Researcher: The target is the ferrous iron transporter FeoA-like domain-containing protein from a Gemmatimonadota bacterium: MTFDFILRYVEMRPIQSANHDPTATEPHLVDITLREVVELVRIDLPADQMEPLLERGLLPGCQLCPVRQSPSGDPIVMVDGTLLAIRHEVARCLCVRRPGSNGA

The starting minibinder is: MPKRRIREYIEVPIESEDELDKVWEYVREFYDDDGPLSISLVDEKNGLKARVYVDNDEIIKEISKILKEAGFDVDLKIEPGLRIRELKNQ

Predicted starting complex, target first:
Amino acid sequence: MTFDFILRYVEMRPIQSANHDPTATEPHLVDITLREVVELVRIDLPADQMEPLLERGLLPGCQLCPVRQSPSGDPIVMVDGTLLAIRHEVARCLCVRRPGSNGA
Amino acid sequence: MPKRRIREYIEVPIESEDELDKVWEYVREFYDDDGPLSISLVDEKNGLKARVYVDNDEIIKEISKILKEAGFDVDLKIEPGLRIRELKNQ
């Protein structure tokens, strides 16, 4: 993955519209039941924190599956066949979708 | 395609996937500016390893020290593709 791709993704992220229903909850990785397979939609982090995750393969469109938690409560996640430990503060910012939701 | 910097990483031989969690518990303490946000499991022909990418020489040394004090073996590696440090830095 090149720096240009990461920079373009960061610059092209949509700004959430103010007319969004504030009670509507988009699922994030921390909301997902263990062993549930989901798709990464976007990373809601500043560029400095987003770029290292993108370099590790946490790209929009990849599959995520939380398999357990570490002792500190951080998710251990299968990401396209690779097992990663991710800070829960970061996982809270990984927007995901379940298969078949929103027709997508 | 832009030329990537040489990236150093730590590999920590482990005996099971559960030890990934133990290694992570030490690594997560370095959350600050240049600390790793994640670590990965690597399953290669010579065994399981925890891999930690850190783009900061002082943080990588601190993590290595703590892991060694905790009883893990720690190998410093250079990302494949640009091997100048791998060939001559030892």
């Amino acid at each position: 993955m090149t720096f240009d791709f990461i920079l373009r993704y960061v610059e092209m992220r949509p700004i959430q519209s103010a007319n969004h229903d504030p009670t509507a909850t988009e699922p994030h990785l921390v909301d997902i039941t263990l062993r549930e397979v989901v798709e990464l939609v976007r990373i809601d982090l500043p560029a400095d924190q987003m770029e290292p995750l993108l370099e590790r393969g946490l790209l929009p469109g990849c599959q995520l599956c939380p398999v357990r938690q570490s002792p500190s409560g951080d998710p251990i996640v299968m990401v396209d066949g690779t097992l990663l430990a991710i800070r829960h503060e970061v996982a809270r910012c990984l927007c995901v979708r379940r298969p078949g939701s929103n027709g997508a | 395609m832009p030329k990537r910097r040489i990236r150093e990483y730590i590999e920590v031989p482990i005996e099971s996937e559960d030890e990934l969690d133990k290694v992570w518990e030490y690594v997560r303490e370095f959350y600050d500016d240049d600390g790793p946000l994640s670590i990965s499991l690597v399953d290669e022909k010579n065994g399981l390893k925890a891999r930690v990418y850190v783009d900061n020489d002082e943080i990588i040394k601190e993590i290595s020290k703590i892991l060694k004090e905790a009883g893990f073996d720690v190998d410093l590696k250079i990302e494949p593709g640009l091997r100048i440090r791998e060939l001559k830095n030892q």

Modeller: All structures and outcomes here are computed predictions, untested by experiment.

Researcher: I'm deciding whether to order Ser38Ile+Arg85Glu. Binder Ser38, on strand 2, touches target Ile86, while Arg85, on helix 3, has no lasting contact. Does the mutant bind better or worse than the start?

Modeller: Better; predicted binding improves, making it the reference, our best design so far. The pose shifts, and Ile38 meets target Pro52, Leu53, Arg56, Leu84 and Ile86. Filling this largely hydrophobic patch probably helps, though Glu85, still without a partner, could contribute.

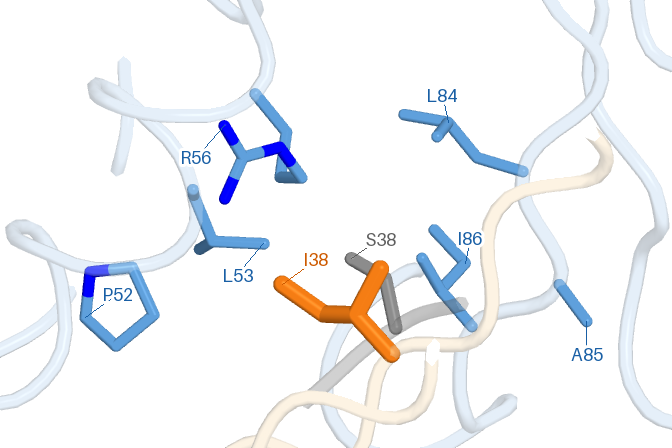
Ser38Ile, old side chain gray and new orange, with target residues including Pro52, Leu53 and Ile86 in blue. Only one of the repeated predictions is pictured each time, with dashes for its possible hydrogen bonds; the text follows the consensus of the predictions, so the two can differ.

Researcher: Binder Ile84, on helix 3, touches target Val10, Ala47 and Glu51; Met1 has no stable contact. Does Met1Gly+Ile84Tyr enhance binding?

Modeller: No, predicted binding is essentially unaltered, so the reference stays. Tyr84 loses target Val10 but keeps Ala47 and Glu51, backbone hydrogen bond included, which may suffice.

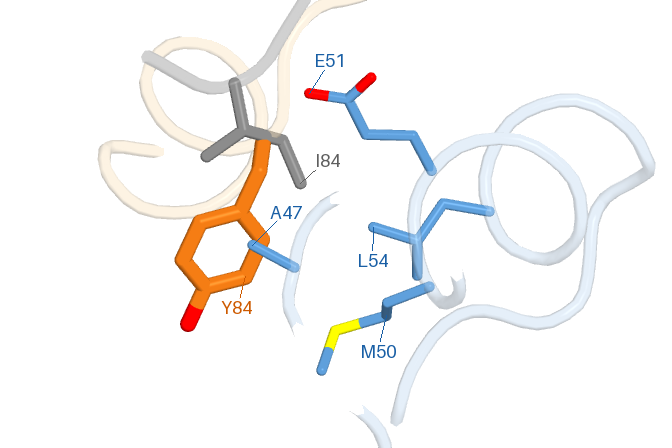
Ile84Tyr near target Ala47 and Glu51, with the old binder laid onto the new pose.

Researcher: On binder helix 1, Trp24 hydrogen-bonds to target Asp74 and lies against Ala85, Ile86 and Arg87. Loop residue Asp55 touches target Pro52. Could Trp24Met+Asp55Phe give a tighter hold?

Modeller: No, a looser hold is predicted. Met24 touches target Ser70, Asp74 and Ala85, while Phe55 meets Gln49 and Pro52. Losing the indole's hydrogen bond and broad face is a plausible cause.

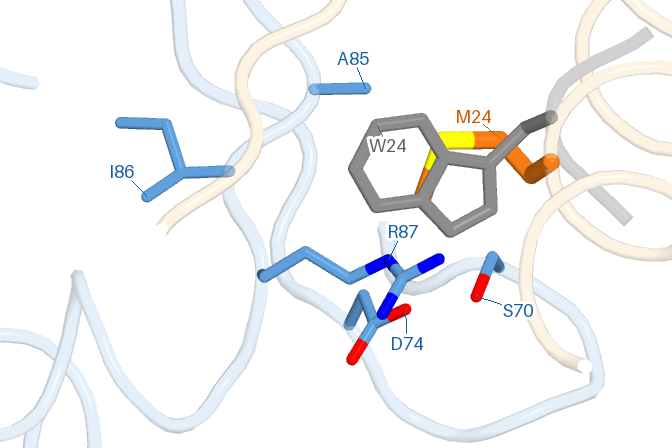
Trp24Met with target Asp74, Ala85 and Arg87.

Researcher: Binder Asp21, on helix 1, forms a salt bridge with target Arg68. Loop residue Leu82 nestles among target Phe3, Ile6, Glu51, Leu54 and Glu55. Say whether Asp21Leu+Leu82Arg hurts or helps.

Modeller: Neither, by prediction. Leu21 rests against target Arg68, Ser70 and Ile76, while Arg82 keeps only Glu55 and nears the like-charged Arg56. Binder Asp18 takes over the salt bridge, which, with Leu21's packing, may offset the losses.

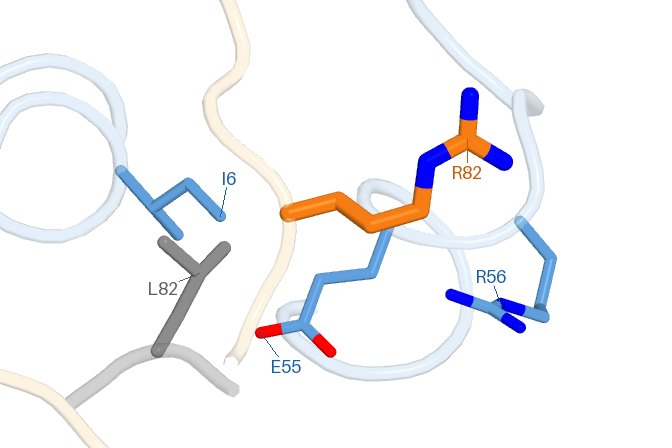
Leu82Arg with target Ile6, Glu55 and Arg56, the old binder overlaid on the new pose.

Researcher: Binder Ile38 occupies its hydrophobic patch, and Tyr53, on strand 3, touches target Arg56. If I order Ile38Phe+Tyr53Trp, should I expect better or worse binding?

Modeller: Worse; predicted binding drops. Both new rings keep the old partners, but binder Pro36 loses target Pro52, and Leu82 loses target Leu54. The extra bulk may disturb packing elsewhere.

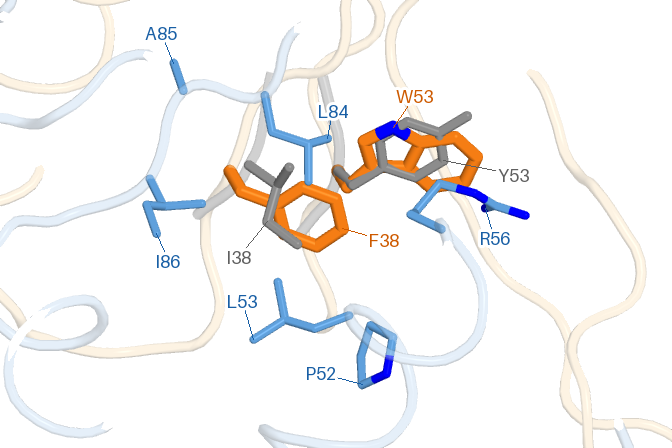
Ile38Phe+Tyr53Trp with target Pro52, Leu53, Arg56 and Ile86.

Researcher: Binder loop residue Asp33 has a backbone hydrogen bond with target Arg87. Glu79, on strand 4, pairs with target Arg56 but also lies near Glu55. Does Asp33Glu+Glu79Ala enhance binding?

Modeller: No, it reduces predicted binding. Glu33 keeps the bond, while Ala79 loses contact. The lost salt bridge may matter more than the relieved repulsion.

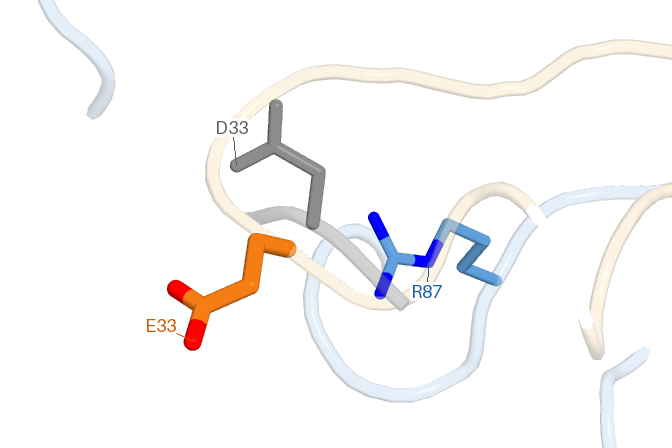
Asp33Glu beside target Arg87.

Researcher: Binder Arg5, on strand 1, grazes target Glu51 and Glu55, and loop residue Asp34 grazes target Gln49 and Arg87. Could Arg5Lys+Asp34Lys tighten the hold?

Modeller: No, the modelled hold stays similar. Neither lysine finds a steady partner, and there was probably little to lose.

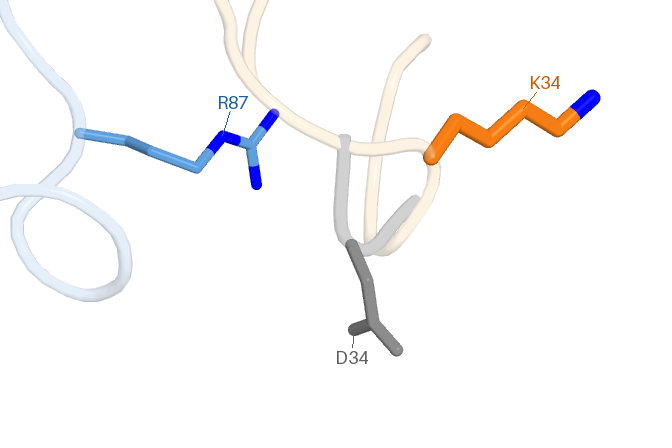
Asp34Lys with target Arg87.

Researcher: Binder loop residue Arg83 only brushes target Glu51, and Met1 has no regular partner. Does Met1Gly+Arg83Asn hurt or help?

Modeller: It helps predicted binding, and this mutant becomes the reference. Gly1 remains unengaged and Asn83 still just brushes Glu51, so the contacts don't explain the gain.

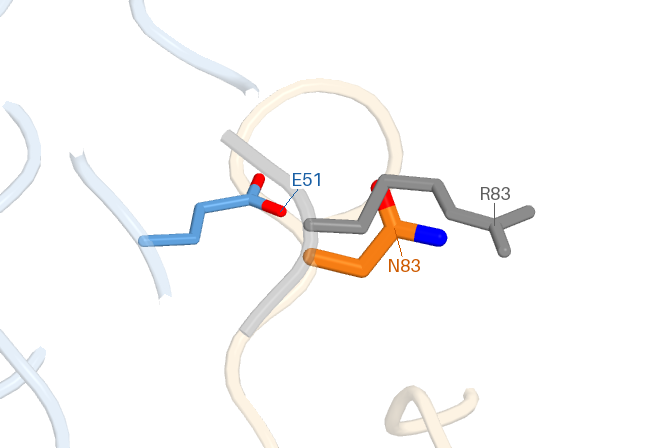
Arg83Asn near target Glu51.

Researcher: I'm considering ordering Tyr31Gln+Ser40Gln. Binder loop residue Tyr31 has a backbone hydrogen bond with target Arg87, and Ser40, on strand 2, skims target Thr82, Leu83 and Leu84. Better or worse than the reference?

Modeller: Better; computed binding improves, and both changes carry forward. Gln31 leans on target Arg87, while Gln40 hydrogen-bonds to Arg56 and packs against it and Leu84. Glutamine plausibly spans a gap serine cannot, though neither change is tested alone.

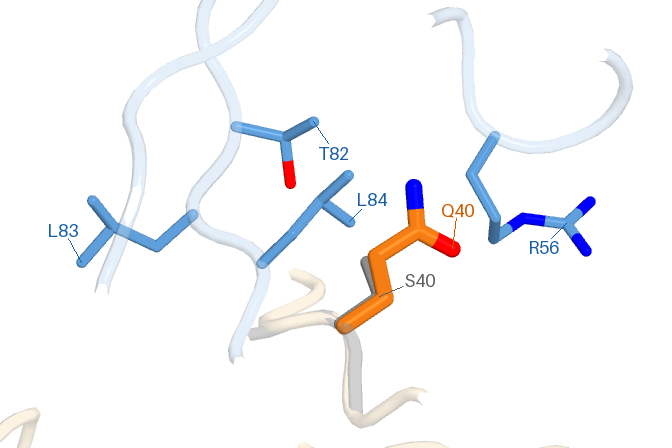
Ser40Gln with target Arg56, Thr82, Leu83 and Leu84.

Researcher: Binder Asp21 still pairs with target Arg68, and Leu82 covers the patch around target Phe3, Ile6 and Leu54. Does Asp21Arg+Leu82Val enhance binding?

Modeller: No, it reduces predicted binding. Arg21 touches target Ile76 but puts positive charge beside Arg68, and Val82 reaches only target Glu55. Since Asp21Leu+Leu82Arg tolerates a similar packing loss, repulsion is the likelier cause.

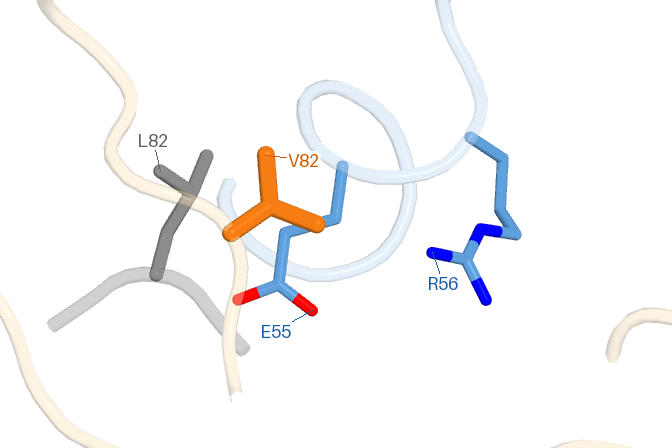
Leu82Val near target Glu55 and Arg56, with the old binder superimposed on the new pose.

Researcher: Binder Ile38 contacts target Pro52, Leu53, Arg56 and Ile86, and its strand neighbour Ile39 pairs backbones with target Ala85. Could Ile38Val+Ile39Phe give a tighter hold?

Modeller: No, a far looser one is predicted. The pose shifts, and Val38 loses target Leu53 and Ile86. Phe39 keeps the backbone bond and presses against Ala85. An underfilled patch and added bulk next door may both unseat the strand.

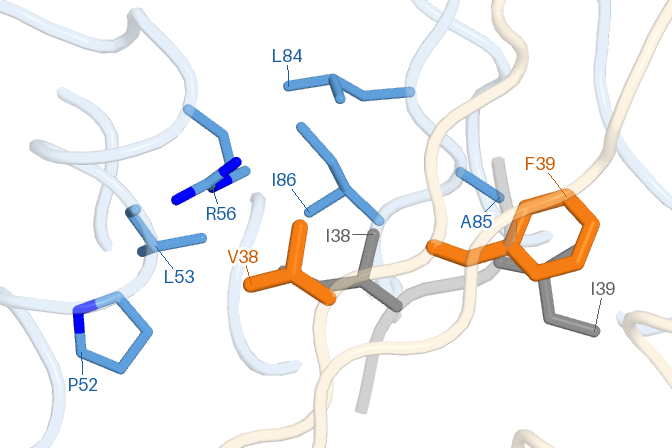
Ile38Val+Ile39Phe with target Pro52, Leu53, Ala85 and Ile86.

Researcher: On binder helix 1, Arg28 forms a salt bridge with target Asp74, touches Ser72 and has a backbone hydrogen bond with Arg87. Binder Glu29 hardly reaches that arginine. Say whether Arg28Phe+Glu29Ala hurts or helps.

Modeller: It hurts predicted binding badly. Phe28 lies against target Asp74 and Ala85 through Arg87, and Ala29 has no partner. Arg28's polar bonds vanish, as does binder Trp24's hydrogen bond to Asp74. Packing apparently cannot compensate for depriving that carboxylate of its partners.

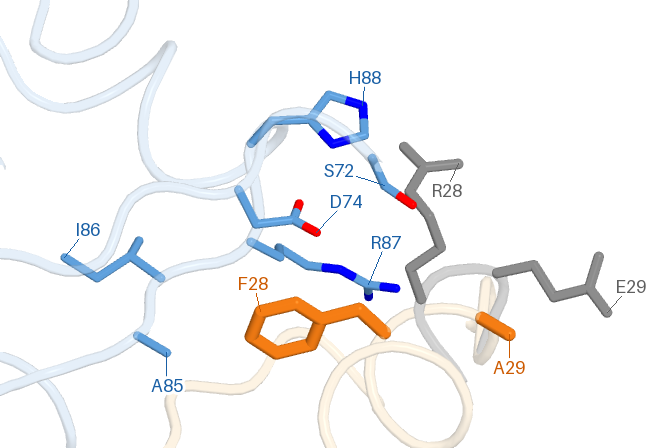
Arg28Phe+Glu29Ala with target Ser72, Asp74 and Arg87.

Researcher: Binder Leu20, also on helix 1, touches target Leu83, while Arg28 pairs with target Asp74. Before I order Leu20Arg+Arg28Trp, does it bind better or worse?

Modeller: Far worse; predicted binding drops sharply. Trp28 hydrogen-bonds to target Asp74, but the salt bridge and binder Trp24's bond are gone. Arg20 trades hydrophobic contact for a place near positively charged target Arg68. Either change could be costly.

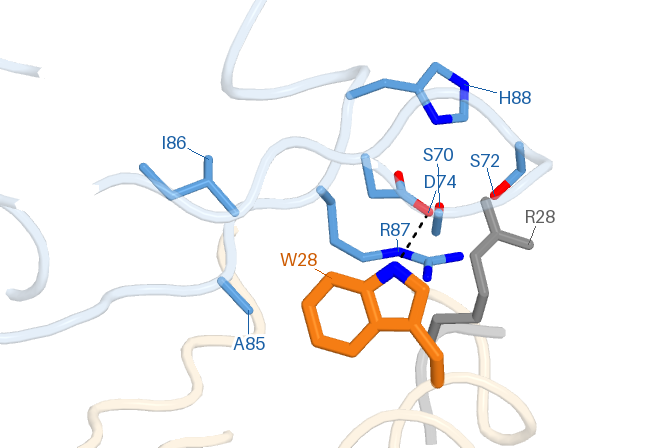
Arg28Trp with target Asp74, Ala85 and Arg87.

Researcher: Binder Leu82 sits on its patch, with a backbone hydrogen bond to target Glu55, and Asn83 grazes target Glu51. Does Leu82Phe+Asn83Tyr enhance binding?

Modeller: No, computed binding is about the same. Phe82 keeps every partner except target Phe3, and Tyr83 stays peripheral. Another large hydrophobic residue seems acceptable at 82.

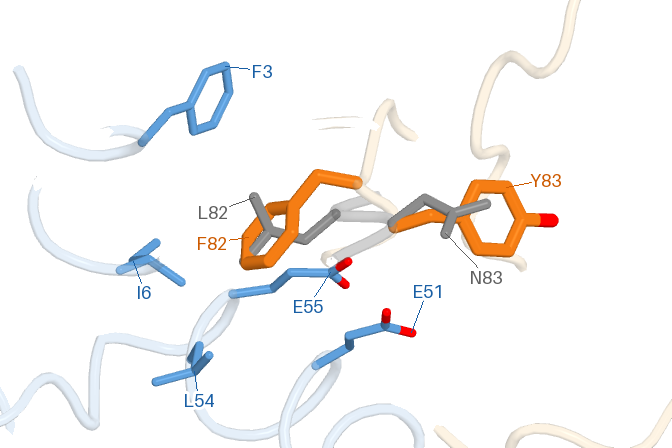
Leu82Phe+Asn83Tyr with target Ile6, Glu51, Leu54 and Glu55.

Researcher: In this reference, binder Asp34 has a backbone hydrogen bond with target Gln49, and Leu82 sits as before. Could Asp34Gln+Leu82Phe tighten the hold?

Modeller: No, the expected hold stays similar. Gln34 only skims target Gln49, and Phe82 keeps all its partners but Glu51, again apparently standing in for leucine. Binder Gln40 loses its hydrogen bond to target Arg56, suggesting that bond is not essential.

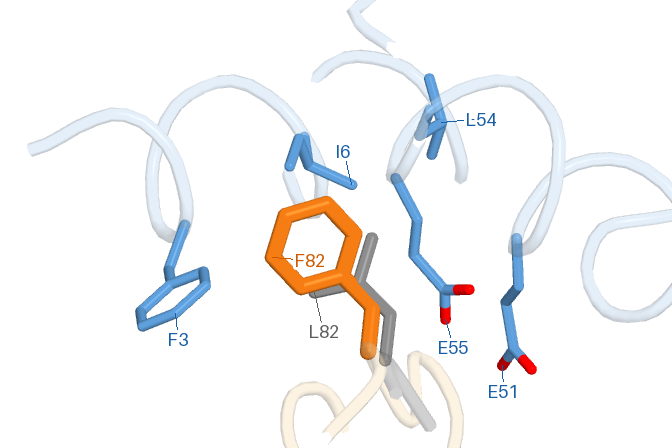
Leu82Phe with target Phe3, Ile6, Leu54 and Glu55.

Researcher: Binder Arg7, on strand 1, forms salt bridges with target Glu51 and Glu55 and touches Pro52; Arg28 bridges to target Asp74. Does Arg7Lys+Arg28His hurt or help?

Modeller: It hurts, the predictions say. Lys7 keeps only target Glu55, and His28 retains target Ser72 and the Arg87 backbone bond but loses Asp74. Arginine's reach and forked, charged tip probably suit these carboxylates better.

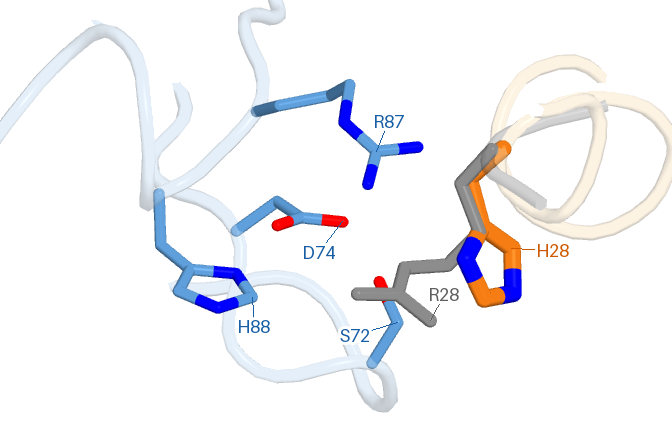
Arg28His with target Ser72, Asp74, Arg87 and His88.

Researcher: I'm weighing an order for Leu20Tyr+Ile39Arg. Binder Leu20 touches target Leu83, and Ile39 pairs backbones with target Ala85. Better or worse than the reference?

Modeller: Far worse; modelled binding falls steeply. Tyr20 touches target Ile76 and hydrogen-bonds to the backbones of Leu83 and Ala85, and Arg39 keeps the strand pairing. Binder Glu17 loses target Leu83 and a backbone bond with Arg68, but the contacts don't readily explain so large a drop.

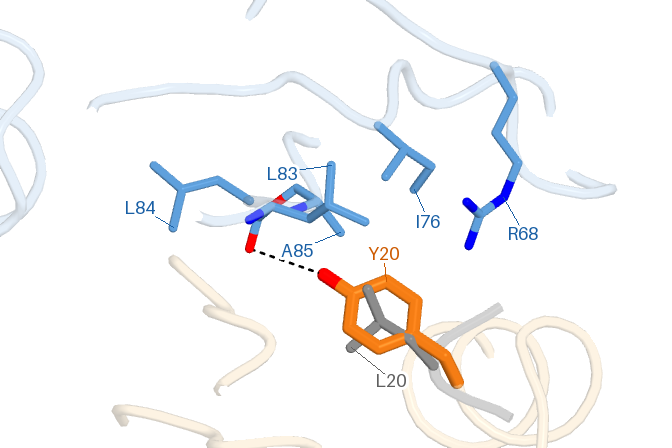
Leu20Tyr with target Ile76, Leu83 and Ala85.

Researcher: With binder Leu20 against target Leu83 and Tyr53 against target Arg56, does Leu20Ile+Tyr53Val enhance binding?

Modeller: No, predicted binding is effectively unaltered, and the reference stands. Ile20 just grazes target Ile76 and Ala85, and Val53 grazes target Pro52 and Arg56. Neither original contact seems indispensable.

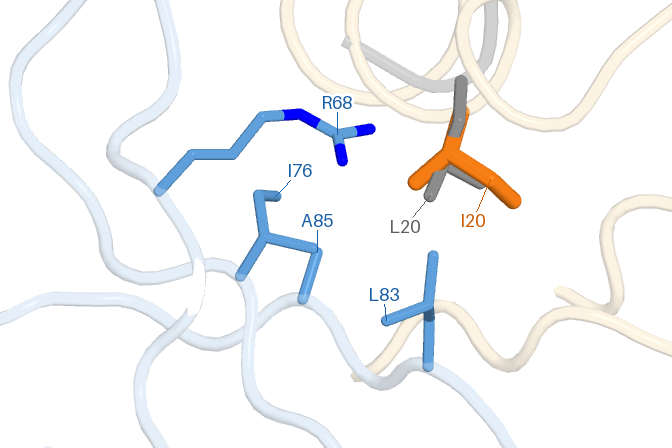
Leu20Ile with target Arg68, Ile76, Leu83 and Ala85.

Researcher: Which design is best overall?

Modeller: The one carrying Met1Gly+Tyr31Gln+Ser38Ile+Ser40Gln+Arg83Asn+Arg85Glu, with a confidently modelled interface and far better predicted binding than the start: GPKRRIREYIEVPIESEDELDKVWEYVREFQDDDGPLIIQLVDEKNGLKARVYVDNDEIIKEISKILKEAGFDVDLKIEPGLNIEELKNQ

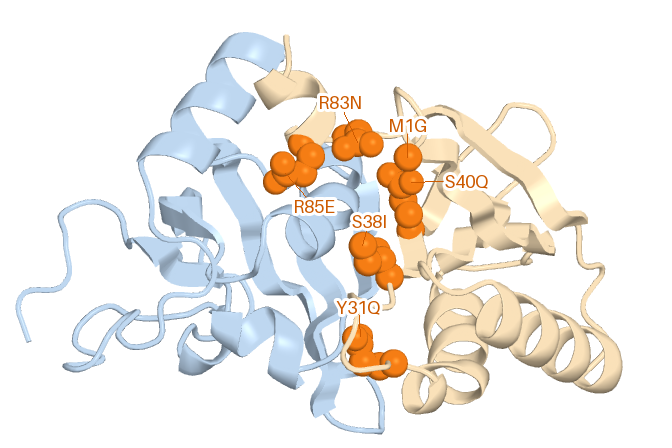
The final complex, target pale blue and binder pale orange, with side chains that differ from the start as orange spheres.

Researcher: What does this target want from a binder?

Modeller: The changes come in pairs, so individual preferences are inferences. The predictions favor a binder strand whose positions 39 and 41 pair backbones with target Ala85 and Leu83. Isoleucine suits both 38 and 39, and glutamine at 40, introduced alongside Gln31, reaches target Arg56.

Around that strand they favor complementary polar groups: binder Trp24 and Arg28 at target Asp74, Arg7 at target Glu51 and Glu55, and Glu79 at target Arg56. Leucine or isoleucine serves at 20, and leucine or phenylalanine at 82 covers the patch around target Ile6 and Leu54.

The predictions argue against replacing binder Arg28 or Trp24, and against positive charge at 20 or 21 beside target Arg68. They also disfavor the mutants that shrink or enlarge binder Ile38, or put phenylalanine or arginine at 39.